# An antibody Fv against a DUF5678 protein

The surface this antibody covers is largely helical, mixing hydrophobic side chains with charged and polar ones. It belongs to a DUF5678 domain-containing protein from Oscillatoriales.

Target: MSYNTPEDFINAADQELMRQDWKAAWKVATEGLQHFPDHAELQKYAYILAPPKVTSVNRGGHPEIRANREWLQKHRAEYRGRWVGIKNGDLLAVGNSHDEIIAQVGSVKNTGILVTKVY

Starting design: VH: EVQLVQSGAEVKKPGESLKISCKGSGYTSPFTLFGWVRQMPGKGLEWMGIILPIRSKIRYSPSFQGQVTISADKSITTAYLQWSSLKASDTAMYYCARQEITFYGLPTALWGQGTLVTVSS VL: DIVMTQTPLSSPVTLGQPASISCRSSQSLVTIGGTNKLSWLQQRPGQPPRLLIYEASNRASGVPDRFSGSGAGTDFTLKISRVEAEDVGVYYCMQVYSTPWTFGGGTKVEIK

A model of the two together, with the target as the first chain:
């Protein structure tokens, strides 16, 4: 491969995004992280584009669901009354309605994104 | 319902400049793609180009390369389409589309209401 | 550039009857991962376009199940199982396999 810098991986990921191939973009970014594990932009690409973790429901349920629940418990006071989009325990969007979150993260079907109001 | 809001209709003379806008509500994904589409009166749709705003990467369709400028603001919420010198043949409806990057390859597409541009002497 | 060819140009349909629209591309739209980068759009009279189908066969959010897409590679079909009055408009196929993205010429669906 001709990818020698973090920027080379970012540029390759951008090309896949413009082709609307989010999985390919994610794979490029994760490969970039193997070479440049502390690079902030590669971390951002790899995180946001990551597929949801599909786990069997056995000993303790889904880790991604548990991470989202833990985030809500930890941050309830800070975000009470607002809408959030969270994935695997990380905040992606904040807004005043469900539709504002969807505008920020797009369709959430099969994405692993939890969209909820914080009570 | 979430929609893109485009700037209002324009009536211009040949040779004048114009910049029209397309704004989405709320926060947008850093990987949002904006595209511009032309529809000439009574005709079909044609892509003019797309922009990935976070990196300011643009791809124009060949017939529009050098004819217009596509850009976006730094907050990545608004895309622009710009002419330096309008021609009568630029009379058309102009739509923007915002294609949100959904995780796991499930694209969404939002369309603006359109901006009618009329160029006549 | 990838050329998209739609047929028919016009599809007058009796209310409640099916409609079928064909789209062919000048080259394959399938990625190595097996997804076909073909979308279908609906444009009702006086309205902006609306996404109906993405990746050849997946309905967009809020699209009724009477709309279905099929096909792969270079040949794609949009079907409306039972045409309703609100389905009147022009339908476009669109490839997003490579830039520049390109549209088919459109198919007008109307009630006869």
């Amino acid at each position: 491969m001709s990818y020698n810098t973090p920027e080379d991986f970012i540029n390759a990921a951008d090309q896949e995004l413009m082709r609307q191939d989010w999985k390919a973009a994610w794979k490029v970014a994760t490969e970039g992280l193997q070479h440049f594990p502390d690079h902030a932009e590669l971390q951002k690409y790899a995180y946001i584009l990551a597929p949801p973790k599909v786990t069997s429901v056995n000993r303790g349920g889904h880790p991604e669901i548990r991470a989202n629940r833990e985030w809500l418990q930890k941050h309830r006071a800070e975000y009470r009354g607002r809408w959030v989009g969270i994935k695997n325990g990380d905040l992606l969007a904040v807004g005043n309605s469900h539709d504002e979150i969807i505008a920020q993260v797009g369709s959430v079907k099969n994405t692993g994104i939890l969209v909820t109001k914080v009570y | 319902e979430v929609q893109l809001v485009q700037s209002g209709a324009e009536v211009k003379k040949p040779g004048e400049s114009l910049k029209i806008s397309c704004k989405g509500s709320g926060y947008t994904s850093p990987f949002t793609l904006f595209g511009w589409v032309r529809q000439m009166p009574g005709k079909g749709l044609e892509w003019m180009g797309i922009i990935l705003p976070i990196r300011s990467k643009i791809r124009y369709s060949p017939s529009f390369q050098g004819q217009v400028t596509i850009s976006a603001d730094k907050s990545i919420t608004t895309a622009y389409l710009q002419w330096s010198s309008l021609k009568a043949s630029d009379t058309a409806m102009y739509y923007c589309a915002r294609q949100e990057i959904t995780f796991y390859g499930l694209p969404t597409a939002l369309w603006g209401q359109g901006t009618l541009v009329t160029v006549s002497s | 550039d990838i050329v998209m060819t739609q047929t028919p140009l016009s599809s007058p349909v009796t209310l409640g009857q099916p409609a079928s629209i064909s789209c062919r591309s000048s080259q394959s739209l399938v990625t190595i991962g097996g997804t076909n980068k073909l979308s279908w759009l609906q444009q009702r009279p006086g309205q902006p376009p609306r996404l109906l189908i993405y990746e050849a066969s997946n309905r967009a959010s809020g699209v009724p199940d009477r709309f279905s897409g099929s096909g792969a590679g270079t040949d794609f079909t949009l079907k409306i199982s039972r045409v309703e009055a609100e389905d009147v408009g022009v339908y476009y196929c669109m490839q997003v396999y490579s830039t520049p993205w390109t549209f088919g010429g459109g198919t007008k669906v109307e009630i006869k």

All structures and binding outcomes here are computed, and none has been checked by experiment. Binder residues carry VH or VL, unlabelled residues are the target's, and numbering is sequential along each chain.

## CDR-H3, CDR-H2 and CDR-L1

Round 1: Does VH T102->S reduce affinity for the target?

Prediction: No, it stays about the same. Threonine only grazes W22, V105, S107 and T111, and serine grazes W22 alone, so the lost methyl seems to matter little. The starting design stays.

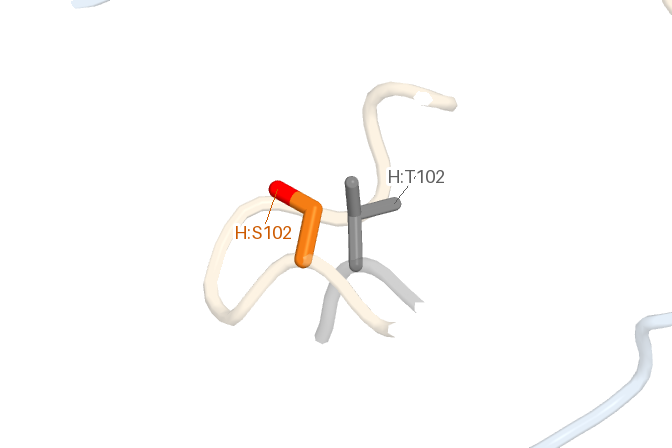
VH T102->S, with the old side chain gray and the new one orange; target residues, otherwise blue, are too distant to appear. Only one of the repeated predictions is pictured each time, with dashes for its possible hydrogen bonds; the text goes by what most predictions agree on, which may be fewer bonds.

Round 2: Is the target bound less tightly after VH R59->P?

Prediction: No, about equally tightly. Both side chains rest against M18. The binder shifts, trading contacts around M18 and Y45, and the change is not kept.

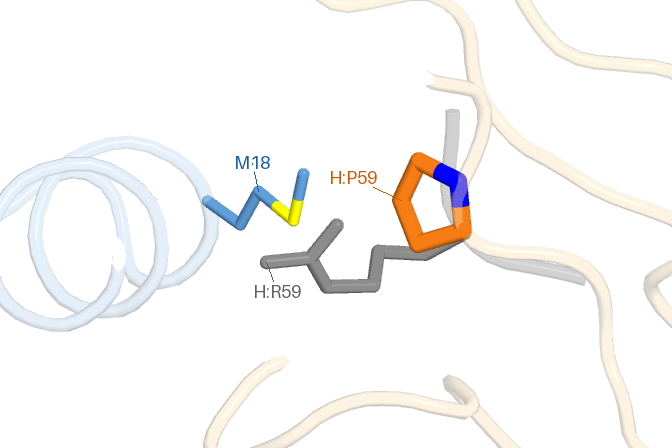
VH R59->P beside target M18.

Round 3: How does a design with VH P107->L and VL K37->S compare with the best design so far?

Prediction: It probably matches it. Leucine reaches R76 where proline brushed Q20, while serine gives up lysine's hydrogen bond to the Q20 backbone. Gain and loss may cancel, and neither change is kept.

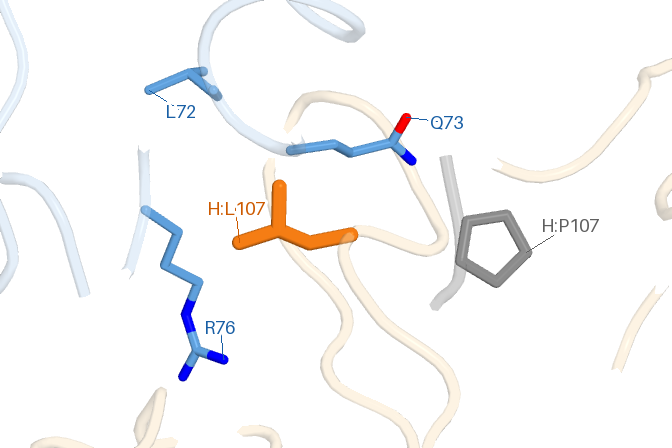
VH P107->L with target L72, Q73 and R76.

## The heavy-chain loops around target L17

Round 4: Does VH F31->V make the binder less effective?

Prediction: No, far more effective. In CDR-H1, phenylalanine lies against L17, Y45, I48 and L49, whereas valine meets L17 and W22. As the binder resettles, VH I54 gains I48 and VH F103 gains K23 and W26, although VH K57 loses its salt bridge to D14. The bulky ring may have kept neighbouring loops from seating. Valine is carried forward.

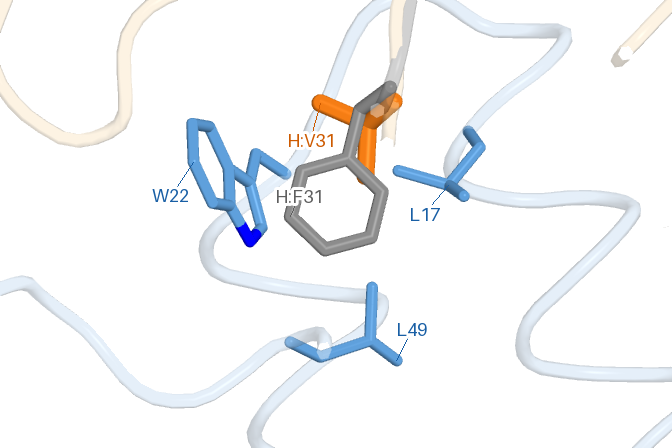
VH F31->V with target L17, W22 and L49.

Round 5: Does VH R55->F lower affinity?

Prediction: No, it raises it. This CDR-H2 arginine contacts Y45 and forms salt bridges with D14 and E41. Phenylalanine instead nestles among L17, K44, Y45, I48 and L49, a mostly hydrophobic patch that plausibly suits a nonpolar ring. VH K57 regains its salt bridge to D14, and the VH I54 backbone hydrogen-bonds to K44. The change is kept.

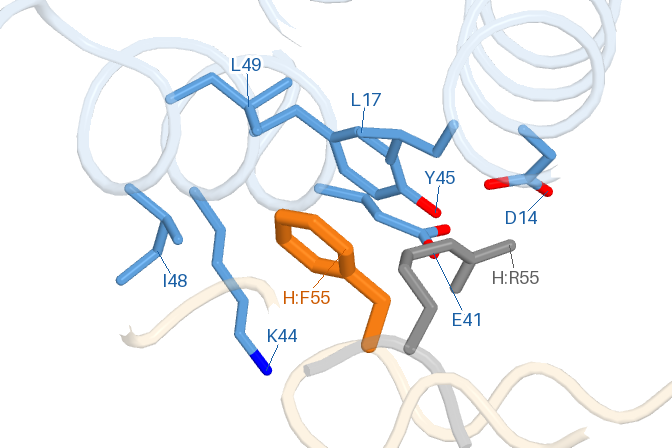
VH R55->F among target D14, L17, E41, K44, Y45, I48 and L49.

Round 6: Is the target held less tightly after VH I101->L and VH P107->L?

Prediction: No, more tightly. In CDR-H3, VH L101 keeps isoleucine's contact with Q20 but leaves L17 and W22, and VH L107 has no lasting contact where proline grazed Q20. Elsewhere, VH I50 gains M18 and VH F103 forms a backbone-to-backbone hydrogen bond with K23, while the VH I54 bond to K44 goes. The benefit may come from repositioning the loop, and neither change can be credited alone. Both are kept.

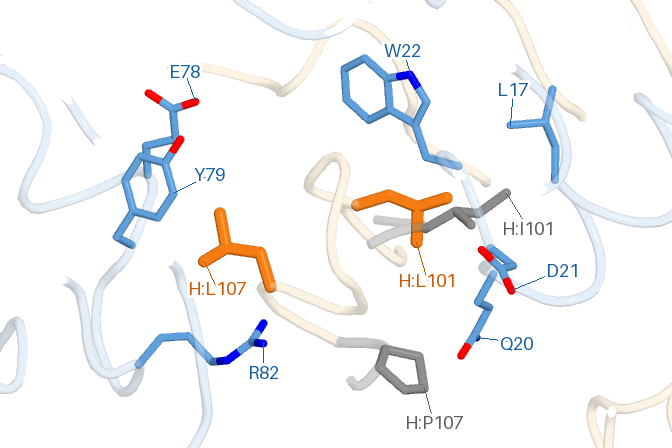
VH I101->L and VH P107->L with target residues including L17, Q20 and W22.

## Aromatic residues of CDR-H3 and the light chain

Round 7: How does VH Y104->F fare against the best design so far?

Prediction: It probably does about as well. Neither ring holds a steady contact with the target, so the hydroxyl appears dispensable. Tyrosine stays.

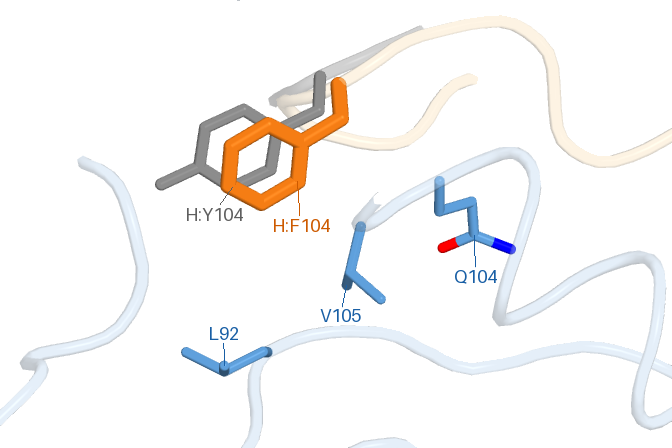
VH Y104->F with target L92, Q104 and V105.

Round 8: Does VH F103->Y render the binder less effective?

Prediction: No, about equally effective. Tyrosine keeps W22, K23 and P51 and adds P52, but loses W26 and the backbone bond to K23. VH P30 also gains W22, which may help offset the losses. Phenylalanine stays.

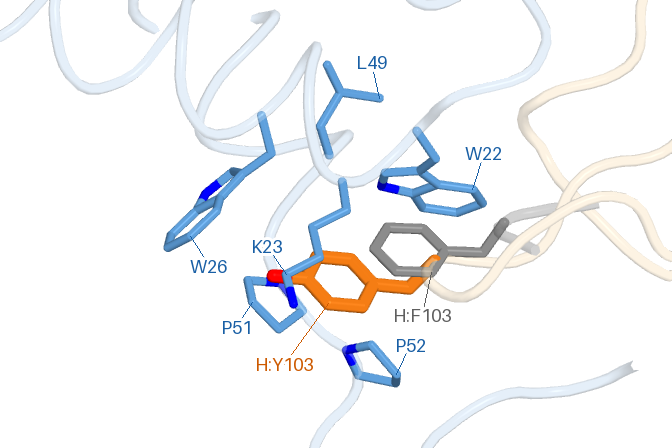
VH F103->Y with target W22, K23, W26, L49, P51 and P52.

Round 9: Do VH Y104->L and VL Y97->W reduce affinity?

Prediction: No, they leave it much as it is. VH position 104 still has no stable partner. In CDR-L3, tryptophan lies against R19 as tyrosine does and keeps the hydrogen bond made through its own backbone, which needs no particular ring. Neither change is kept.

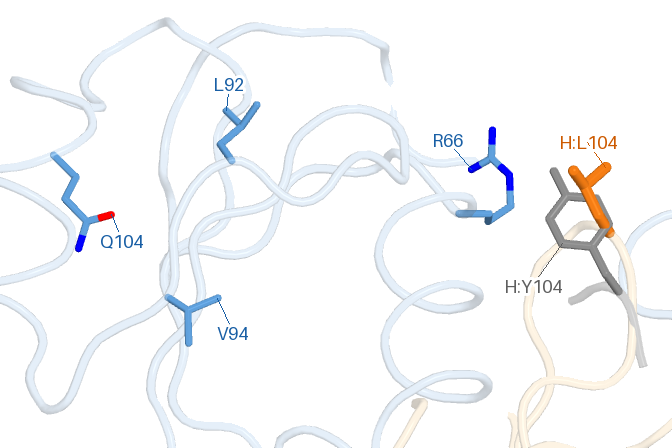
VH Y104->L with target R66, L92, V94 and Q104.

Round 10: Is binding looser after VL Y54->Q?

Prediction: No, about as tight. Neither residue engages the target from this framework position. VL V96 loses its contact with Q20 at no evident cost, and tyrosine stays.

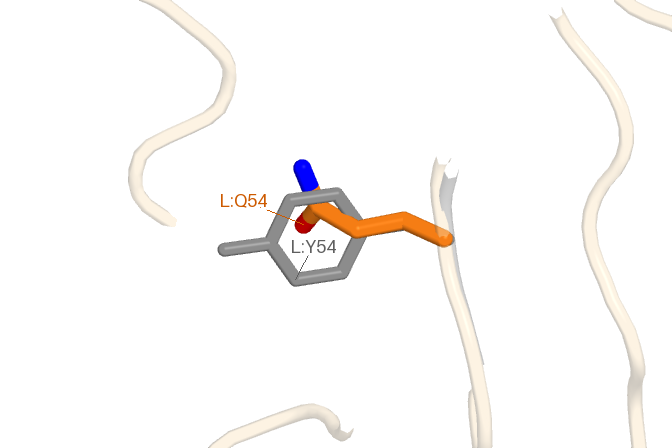
VL Y54->Q, with no target residue near enough to draw.

## The loops facing target L17 to W22

Round 11: How do VH V31->A and VH Q99->Y compare with the best design so far?

Prediction: The pair probably matches it. Alanine still meets W22, consistent with a small side chain being enough here, and tyrosine only skims Q20, as glutamine does. Neither is carried forward.

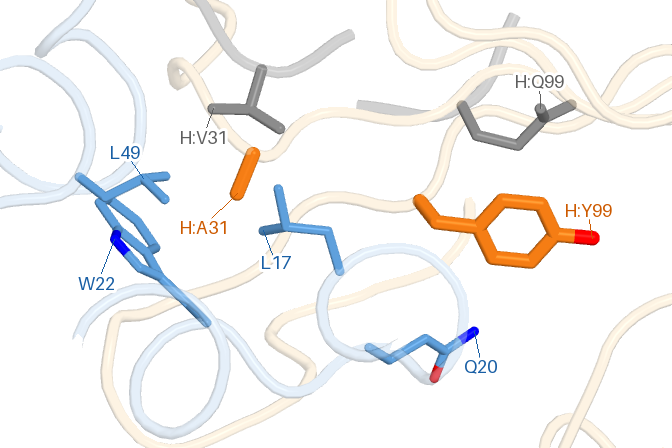
VH V31->A and VH Q99->Y with target L17, Q20, W22 and L49.

Round 12: Does VH F55->Y make the antibody a less effective binder?

Prediction: Yes, less effective. Tyrosine retains L17, K44, Y45 and I48 but loses L49. Its hydroxyl may be awkward to accommodate in this hydrophobic patch, nudging the ring out of place. Phenylalanine stays.

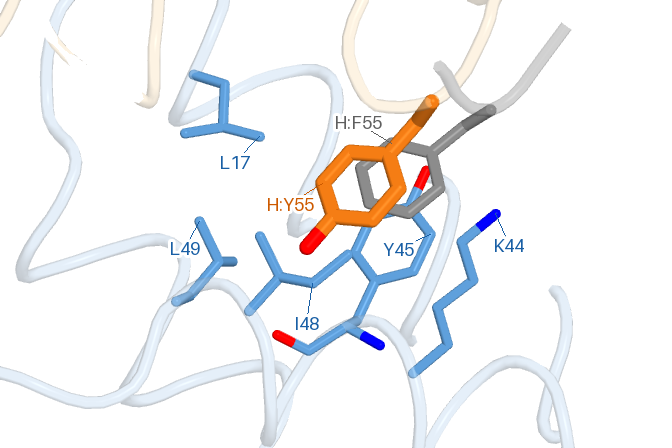
VH F55->Y with target L17, K44, Y45, I48 and L49.

Round 13: Do VH L107->P and VL W101->Y lower affinity?

Prediction: No, it is about unchanged. Tyrosine, like tryptophan, donates a hydrogen bond to the M18 backbone. Neither residue at VH position 107 holds the target, and VH F103 loses its backbone bond to K23, suggesting that this bond is not essential. The pair is not kept.

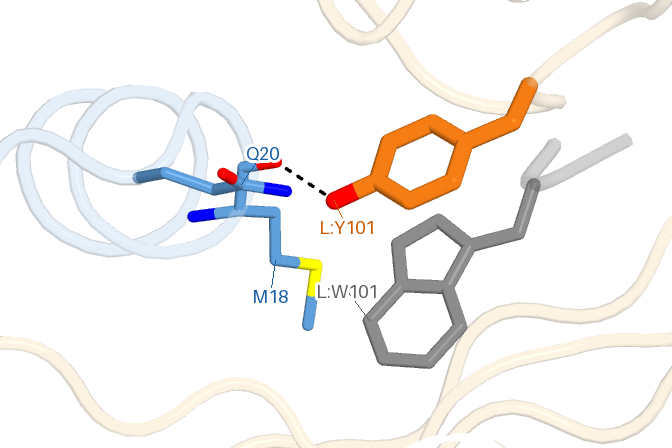
VL W101->Y with target M18 and Q20.

Round 14: Is the target bound less tightly after VH S29->N?

Prediction: No, about equally tightly. Both small polar residues merely brush W22 from CDR-H1, so there seems little to gain or lose. Serine stays.

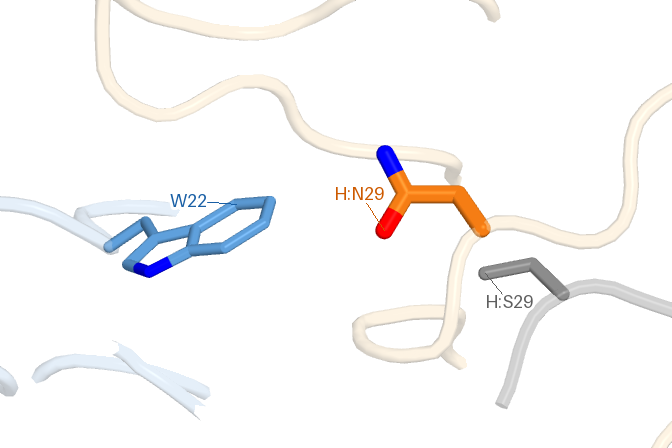
VH S29->N beside target W22.

Round 15: How do VH Q99->D and VH L106->P measure up to the best design so far?

Prediction: They probably draw level with it. Both CDR-H3 positions make only glancing contact with Q20 before and after, which may be why a new charge and a rigid proline are tolerated. Neither is kept.

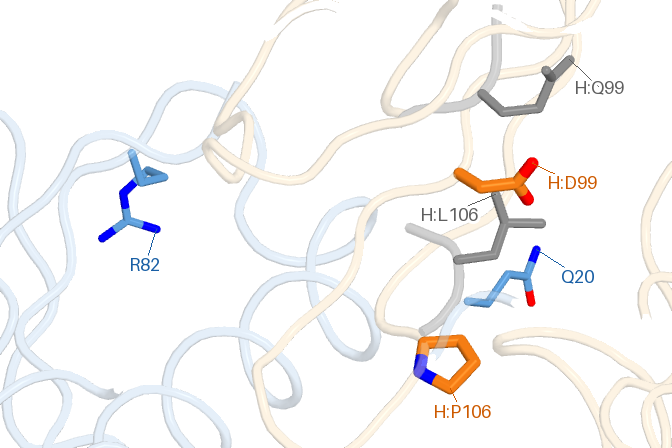
VH Q99->D and VH L106->P with target Q20 and R82.

Round 16: Do VH T102->I and VH L107->V leave the binder less effective?

Prediction: Yes, less effective. Isoleucine leans on R76 where threonine grazed W22, and valine brushes W22 where leucine had no steady contact. The shifted binder picks up L49, A77 and Y119, but VH L33 loses M18, VH L101 loses Q20 and VH F103 loses W22. Giving up this central packing likely explains the decline, though neither change can be blamed alone. Both are dropped.

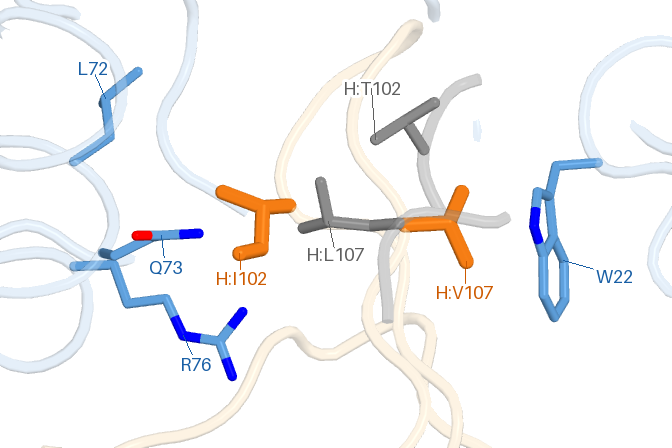
VH T102->I and VH L107->V with target W22, L72, Q73 and R76.

## The whole interface

The best design overall comes from round 6 and carries VH F31->V, VH R55->F, VH I101->L and VH P107->L. It is predicted to bind far better than the start, with a confidently modelled interface.

Final design: VH: EVQLVQSGAEVKKPGESLKISCKGSGYTSPVTLFGWVRQMPGKGLEWMGIILPIFSKIRYSPSFQGQVTISADKSITTAYLQWSSLKASDTAMYYCARQELTFYGLLTALWGQGTLVTVSS VL: DIVMTQTPLSSPVTLGQPASISCRSSQSLVTIGGTNKLSWLQQRPGQPPRLLIYEASNRASGVPDRFSGSGAGTDFTLKISRVEAEDVGVYYCMQVYSTPWTFGGGTKVEIK

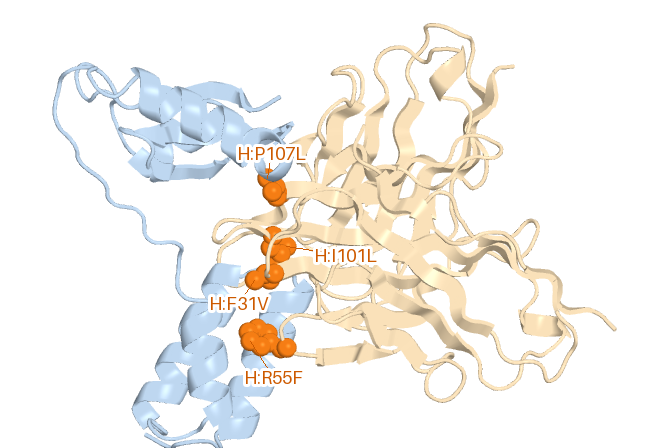
The final complex, with the target pale blue, the binder pale orange and side chains that differ from the start as orange spheres.

What does this target want from a binder?

The predictions favor a small nonpolar side chain at VH position 31, against W22, and phenylalanine at VH position 55, in the patch formed by L17, Y45, I48 and L49. In CDR-H3 they favor the leucines at VH positions 101 and 107, introduced together, and accept phenylalanine or tyrosine at VH position 103, over W22 and K23.

Around this core, VH L33 and VH I50 cover M18, and VH K57 pairs its positive charge with D14 and E41. VL positions 97 and 101 hydrogen-bond to R19 and the M18 backbone respectively, with either tyrosine or tryptophan. Lightly engaged sites such as VH positions 29, 99 and 104 show no predicted gain from the residues tried.

The predictions argue against a bulky ring at VH position 31, arginine or tyrosine at VH position 55, and CDR-H3 changes that loosen the packing on M18, Q20 and W22.